# Substitutions in a minibinder against a HEAT repeat protein

The target is a HEAT repeat domain-containing protein from Eubacteriales.

Target sequence: MARIERVVEKIDKLGKKQNLGALVKMKDDPDDEVRVAVALALGQIKTYDSGMQLIPLFRDSAPAVRAAAAESVGLINAKHCEEYVKKLAYADSDPSVRQTAREALDKIRTRVI

Starting binder sequence: MDFSKFSPKTLRAFETTLEVSKGFNPEEKERAAAHFQEWLEANGVSPADAKELTDYLREAMASL

A model of the two together, with the target as the first chain:
Amino acid sequence: MARIERVVEKIDKLGKKQNLGALVKMKDDPDDEVRVAVALALGQIKTYDSGMQLIPLFRDSAPAVRAAAAESVGLINAKHCEEYVKKLAYADSDPSVRQTAREALDKIRTRVI
Amino acid sequence: MDFSKFSPKTLRAFETTLEVSKGFNPEEKERAAAHFQEWLEANGVSPADAKELTDYLREAMASL
């Protein structure tokens, strides 16, 4: 418990420092709490490449990870993820993932000219 | 089918679901239809009316 909380805090700091490379190395951690933290930290890096790293997380086995990835798309306005997020919003098995993905779609749609 | 018993919000949700699902595979289309029916019932649509509208949605998806 305390060890995971420290790892999550480090991951959040990596996002704040814009350290994409370090986050990518942690995307496949066996602990879904770590993968959630990675997904959210990618939402702090507003680049095309950060959005590309979210794509595998839309297929994560843990719904909390899929939801965090969808939230991060909305935060970084990752329009290149739109079709993946549509599938989450309308076809994901988890109602929290569907809700979060819908909110993300609303954010990226309002920024389209 | 008699659309007059459905709110404009419901009919917009139907149209949006149909539009978004154009790129879905058959399994994804069925999950989207099932979730639309759940949403209808959660929003006060009777089970019979929700099934009727959702079956119409399934029919429309199949013709895409």
């Amino acid at each position: 418990m305390a060890r995971i909380e420290r790892v999550v805090e480090k991951i959040d700091k990596l996002g704040k420092k814009q350290n994409l490379g370090a986050l990518v190395k942690m995307k496949d951690d066996p602990d879904d709490e770590v993968r959630v933290a990675v997904a959210l930290a990618l939402g702090q890096i507003k680049t095309y490449d950060s959005g590309m790293q979210l794509i595998p997380l839309f297929r994560d086995s843990a719904p909390a990870v899929r939801a965090a990835a969808a939230e991060s798309v909305g935060l970084i306005n990752a329009k290149h993820c739109e079709e993946y997020v549509k599938k989450l919003a309308y076809a994901d098995s988890d109602p929290s993932v569907r809700q979060t993905a819908r909110e993300a779609l609303d954010k990226i749609r309002t920024r389209v000219i | 089918m008699d659309f007059s018993k459905f709110s404009p919000k419901t009919l917009r949700a139907f149209e949006t679901t149909l539009e978004v699902s154009k790129g879905f595979n058959p399994e994804e289309k069925e999950r989207a239809a099932a979730h639309f029916q759940e949403w209808l019932e959660a929003n006060g649509v009777s089970p019979a009316d929700a099934k009727e509208l959702t079956d119409y949605l399934r029919e429309a998806m199949a013709s895409l």

All structures, and all judgments of whether a substitution helps or harms binding, are computed rather than measured.

## Val20Trp

Q: What does Val20Trp do in the binder's first helix?

A: Predicted affinity falls. Val20 rests against the target's Lys86 and Tyr90, whereas the tryptophan candidate cannot be placed reliably. The double ring may be too bulky here, and the starting sequence remains the working design.

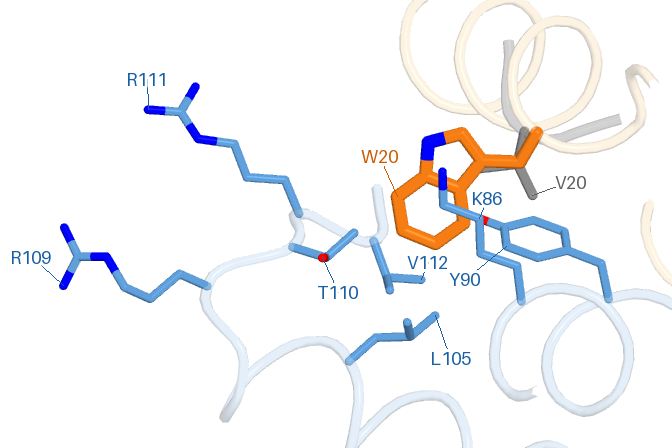
Val20Trp, with the old side chain gray, the new one orange, and target residues including Lys86 and Tyr90 blue. These views use one predicted model apiece and draw its polar contacts as dashes; only those that persist from model to model count as bonds in the text.

## Arg31Ala

Q: How does Arg31Ala, in the binder's second helix, fare?

A: It is predicted to be beneficial and joins the working design. Arginine touches the target's Ala91 and hydrogen-bonds to its backbone; alanine keeps only the packing. Binder Glu38 also loses its salt bridge to target Arg98, so the contacts do not explain the gain.

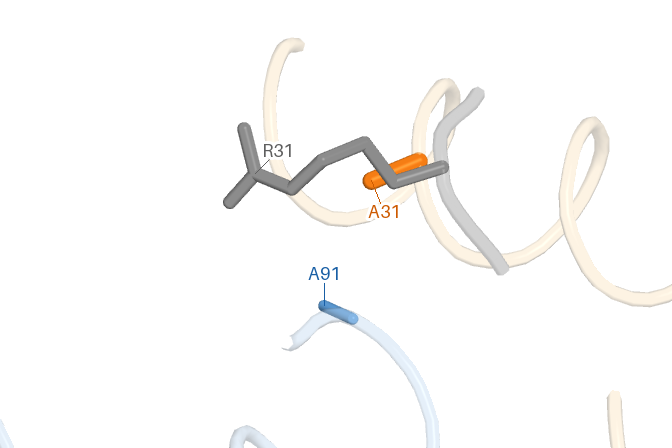
Arg31Ala beside the target's Ala91.

## Phe24Tyr

Q: What follows when Phe24Tyr adds a hydroxyl in the loop between these helices?

A: Predicted affinity decreases sharply, so Phe24 stays. Its ring lies against the target's Lys86, Lys87 and Tyr90, and no dependable complex emerges with tyrosine. Burying a hydroxyl without a partner could be the cost.

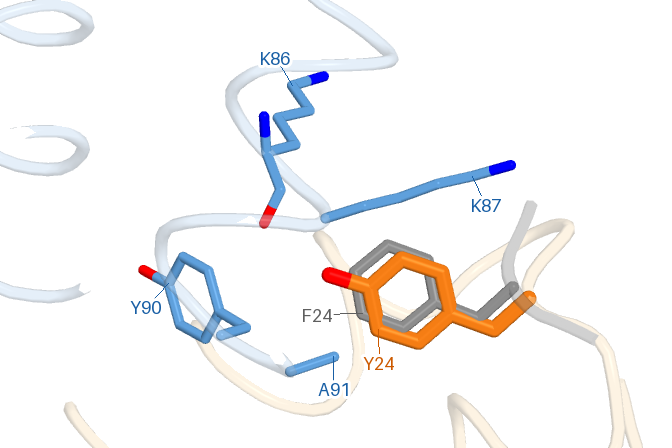
Phe24Tyr overlaid on the earlier pose, near target Lys86, Lys87 and Tyr90.

## Glu28Arg

Q: What if Glu28Arg reverses a charge on the second helix?

A: The candidate is predicted to bind far worse and is dropped. Glu28 touches target Ala91 and forms a salt bridge with target Lys87. Arginine would probably repel that lysine, though its placement is uncertain.

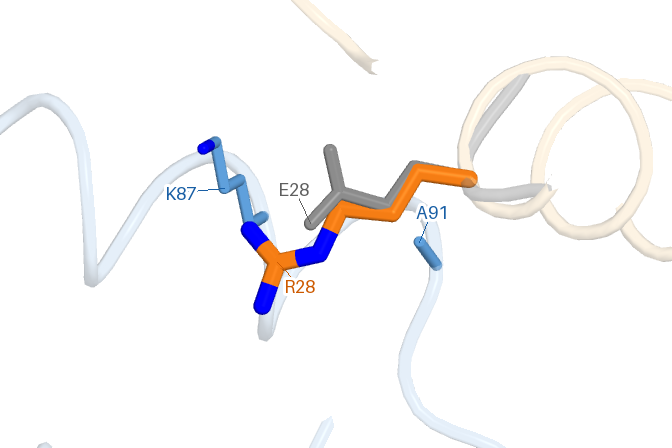
Glu28Arg superimposed on the earlier pose, with target Lys87 and Ala91.

## Glu28Tyr

Q: How does an uncharged ring, Glu28Tyr, do at the same position?

A: Predicted affinity falls steeply, and the working design keeps Glu28. No clear binding mode is found. Tyrosine offers packing surface but cannot pair charges with target Lys87, which suggests that the salt bridge matters.

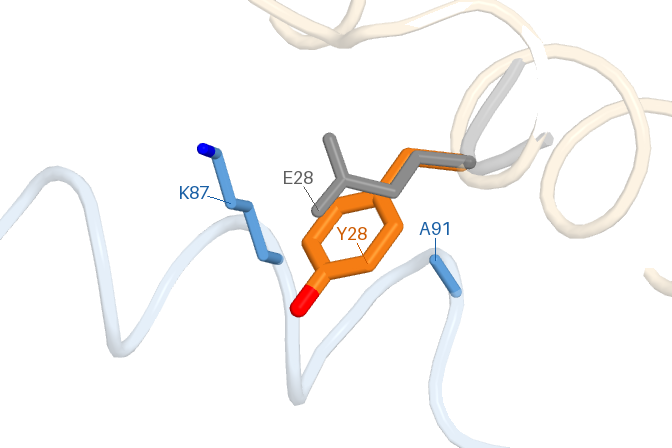
Glu28Tyr laid onto the earlier pose beside target Lys87 and Ala91.

## Val20Phe/Ala31Met

Q: What comes of Val20Phe/Ala31Met, which enlarges a side chain on each of these helices?

A: Predicted affinity rises, and both substitutions are carried forward. Phe20 keeps valine's contacts with target Lys86 and Tyr90 and also reaches Thr110 and Arg111. Met31 retains target Ala91 and adds Ser93. Meanwhile, binder His35 shifts a hydrogen bond from the backbone of target Tyr90 to that of Asp92. Broader packing plausibly helps, but this candidate cannot separate the two contributions.

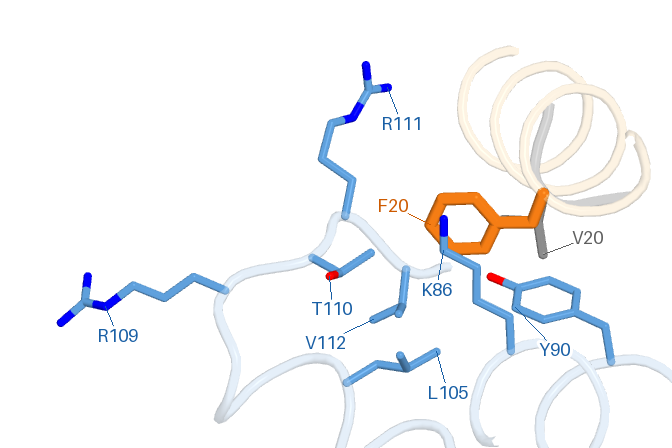
Val20Phe among target residues including Lys86, Tyr90, Thr110 and Arg111.

## His35Asp

Q: What happens when His35Asp puts an acid on the second helix?

A: It is predicted to be strongly deleterious and is set aside. His35 sits against target Ala91 and Arg98, hydrogen-bonding to Arg98 and the Asp92 backbone. The aspartate candidate has no trustworthy placement. An acid might seem suited to arginine, but it cannot donate a hydrogen bond to a backbone carbonyl, which may matter more.

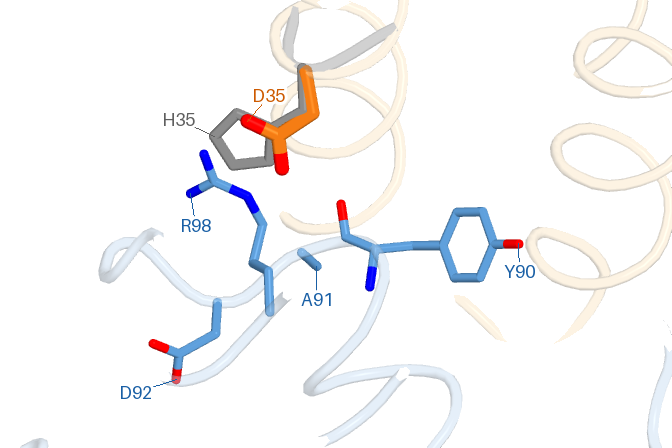
His35Asp overlaid on the earlier pose, with target Ala91, Asp92 and Arg98.

## His35Leu

Q: And what about a nonpolar side chain there, His35Leu?

A: Predicted affinity decreases greatly, so His35 remains. The modelled complex is uncertain, but leucine's side chain cannot hydrogen-bond to target Asp92 or Arg98, and packing alone appears insufficient.

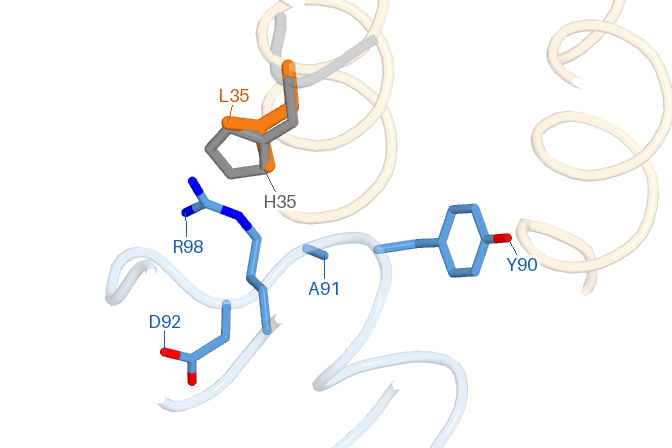
His35Leu near target Tyr90, Ala91, Asp92 and Arg98.

## Phe20Ala

Q: What is the effect of removing a first-helix ring with Phe20Ala?

A: This candidate is predicted to bind worse, and Phe20 is retained. Alanine still meets target Lys86 and Tyr90 but no longer reaches Thr110 or Arg111. The ring's wider coverage therefore seems to contribute in its own right.

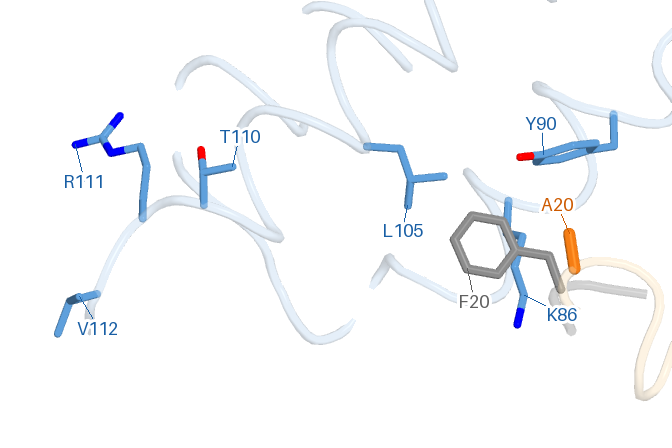
Phe20Ala with target Lys86, Tyr90, Thr110 and Arg111.

## Glu28Asp

Q: How does Glu28Asp, the same charge on a shorter side chain, compare?

A: Predicted affinity falls a long way, and Glu28 stays. The binder is modelled in a different pose, where Asp28 leaves target Lys87 and Ala91, touches Ile55 and forms a salt bridge with Arg59. The original site may require glutamate's reach as well as its charge.

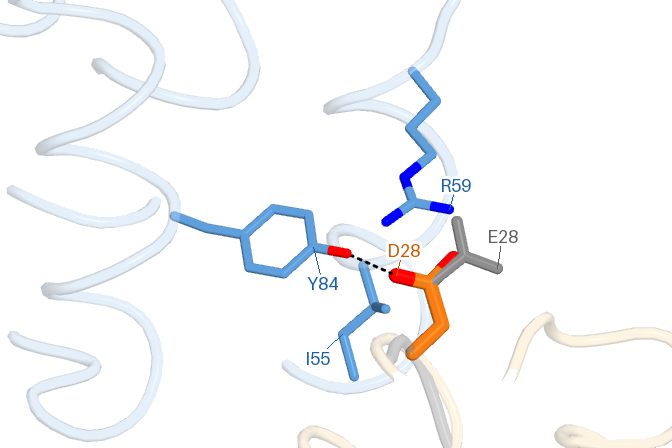
Glu28Asp with the old binder laid onto the new pose, near target Ile55, Arg59 and Tyr84.

## Ala13Lys/Ala32Trp

Q: What does Ala13Lys/Ala32Trp do to the working design?

A: The pair is predicted to be highly deleterious and is not kept. Ala13, on the first helix, touches target Ile113, while Ala32, on the second, touches target Tyr90. With larger side chains the binder finds no convincing position. Crowding is plausible, but either substitution could be responsible.

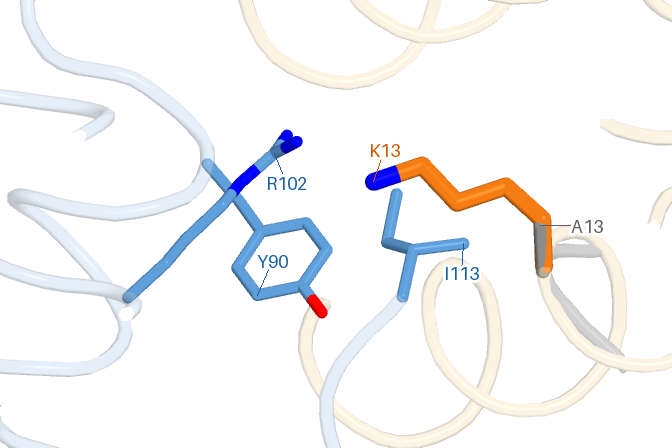
Ala13Lys superimposed on the earlier pose, with target Tyr90, Arg102 and Ile113.

## Met31Val

Q: How does a branched side chain, Met31Val, fare on the second helix?

A: Predicted affinity decreases markedly, leaving Met31 in place. Methionine lies along target Ala91 and Ser93; valine's contacts cannot be assigned reliably. Since alanine is tolerated here in an earlier design, valine's weaker helix preference seems a likelier cause than shortness alone.

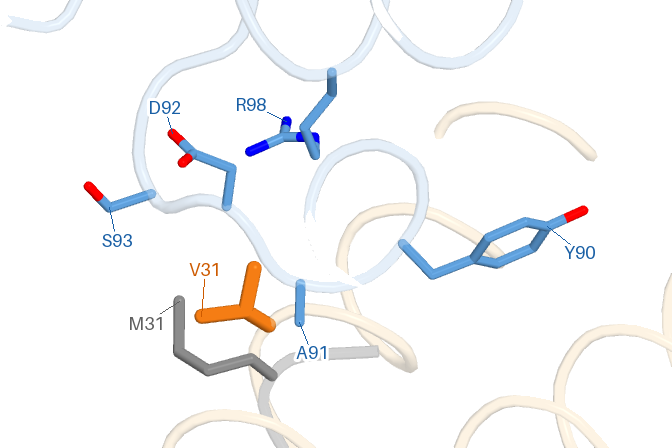
Met31Val beside target residues including Ala91, Asp92 and Ser93.

## Phe20Leu

Q: What if Phe20Leu trades the aromatic ring for an aliphatic group?

A: The candidate is predicted to bind much worse, so Phe20 stays. The ring spans target Lys86, Tyr90, Thr110 and Arg111, while leucine yields no well-defined complex. Smaller alanine does less harm, so shape may count more than size, though the contacts leave this unexplained.

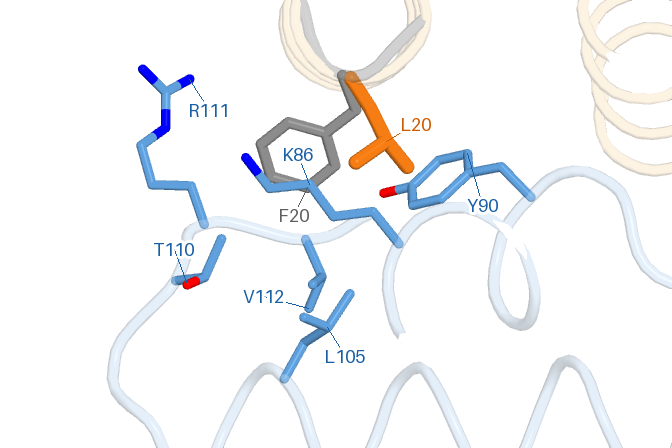
Phe20Leu overlaid on the earlier pose, near target Lys86, Tyr90 and Leu105.

## Thr16Glu

Q: What results when Thr16Glu adds a charge to the first helix?

A: Predicted affinity falls sharply, and Thr16 is kept. Threonine rests on target Val112, whereas glutamate loses that contact and only grazes target Tyr90. A carboxylate is probably a poor match for this rather nonpolar spot.

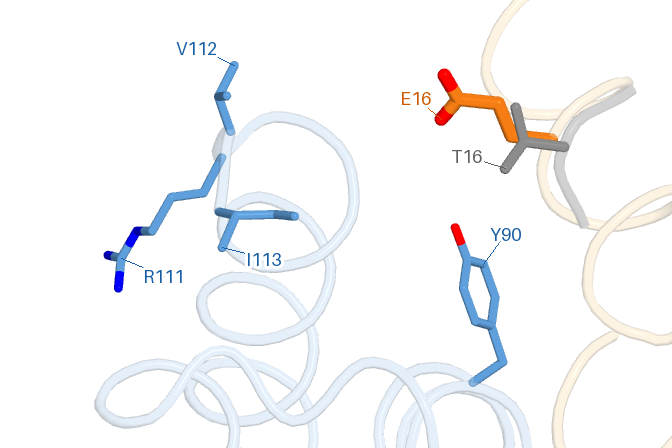
Thr16Glu with target Tyr90, Arg111, Val112 and Ile113.

## Thr17Val/Phe24Tyr

Q: How does Thr17Val/Phe24Tyr, removing a hydroxyl from the first helix and adding one to the loop, turn out?

A: It is predicted to be severely deleterious, and neither substitution is adopted. Thr17 and Phe24 both touch target Tyr90, and their replacements cannot be located with confidence. Phe24Tyr could account for the loss, so the effect of Thr17Val remains unknown.

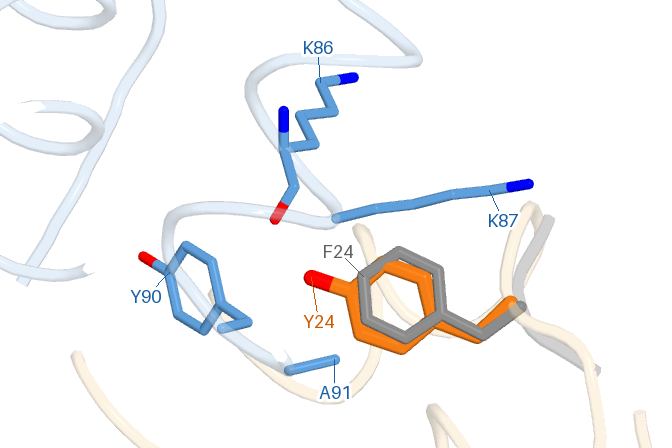
Phe24Tyr from the paired candidate, laid onto the earlier pose by target Lys86, Lys87 and Tyr90.

## Phe24Tyr alongside Phe20 and Met31

Q: What does Phe24Tyr do alone, now that the binder carries Phe20 and Met31?

A: Predicted affinity again decreases steeply, so Phe24 remains. Its packing against target Lys86, Lys87 and Tyr90 gives way to an uncertain arrangement. The hydroxyl appears unwelcome in both backgrounds.

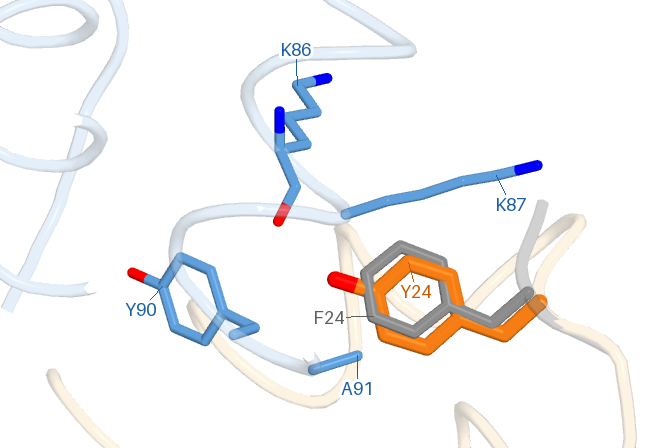
Phe24Tyr superimposed on the earlier pose, with target Lys86, Lys87, Tyr90 and Ala91.

## Met31Ser

Q: What does a small polar side chain, Met31Ser, do on the second helix?

A: This candidate is predicted to bind far worse, and the working design keeps Met31. Methionine touches target Ala91 and Ser93, whereas with serine the binder's position is unclear. Serine offers little nonpolar surface and, like valine, favors helices less than alanine or methionine does, which may account for the loss.

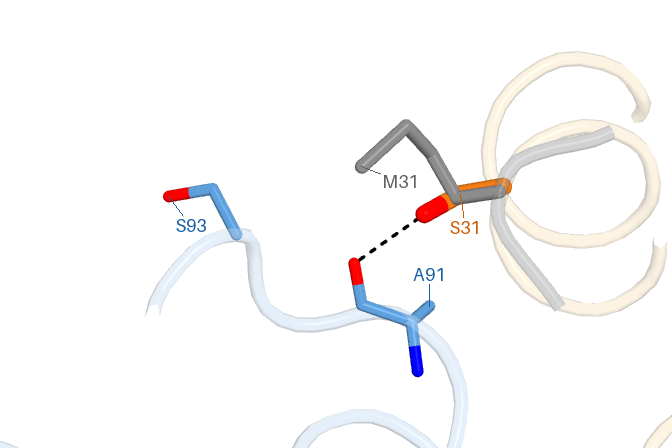
Met31Ser beside target Ala91 and Ser93.

## His35Asn

Q: What happens when His35Asn places a neutral amide on the second helix?

A: Predicted affinity increases, and Asn35 enters the working design. It gives up histidine's packing against target Ala91, preserves the hydrogen bonds to Arg98 and the Asp92 backbone, and also bonds to the Tyr90 backbone. Binder Thr16 gains contact with target Tyr90 too. An amide both donates and accepts hydrogen bonds, which may explain why it suits a site that aspartate and leucine do not.

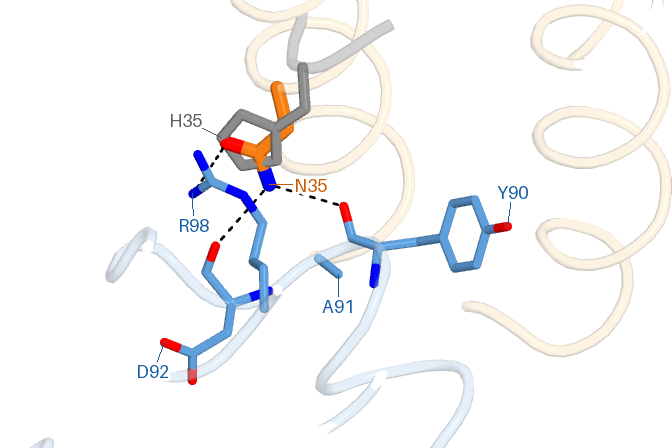
His35Asn among target Tyr90, Ala91, Asp92 and Arg98.

## Val20Phe/Arg31Met/His35Asn

The best design overall carries Val20Phe/Arg31Met/His35Asn relative to the start. It is predicted to bind far better than the starting binder, and its interface is modelled with confidence.

Final sequence: MDFSKFSPKTLRAFETTLEFSKGFNPEEKEMAAANFQEWLEANGVSPADAKELTDYLREAMASL

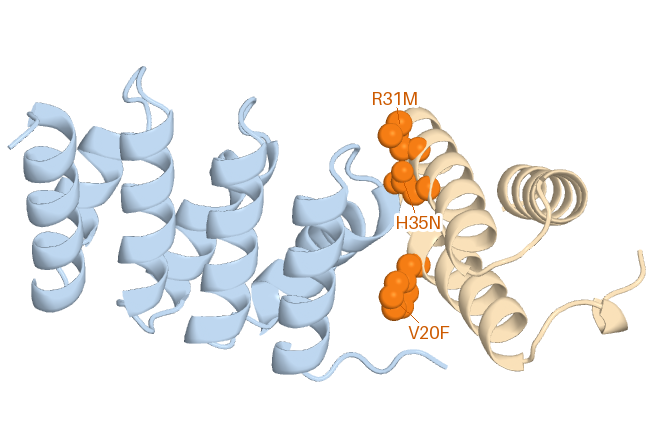
The final complex, with the target pale blue, the binder pale orange, and the side chains of Val20Phe/Arg31Met/His35Asn as orange spheres.

## What this target wants from a binder

The predictions favor close packing around the target's Tyr90, supplied by binder Thr16, Thr17, Phe20 and Phe24. Phenylalanine is preferred at position 20, where in the final model it meets target Lys86, Tyr90 and Leu105, and at 24, where it covers Lys86, Lys87, Tyr90 and Ala91. Methionine at 31 extends the packing to target Ser93.

The favored polar groups are glutamate at binder position 28, long enough to pair with target Lys87, and asparagine at 35, which bonds to both the target's backbone and its Arg98. Binder Glu38 also forms a salt bridge with that arginine in the final model, although no candidate varies it.

On the binder, the predictions argue against glutamate at 16; tryptophan, leucine or alanine at 20; tyrosine at 24; a shorter acid, arginine or tyrosine at 28; valine or serine at 31; aspartate or leucine at 35; and Ala13Lys/Ala32Trp as a pair.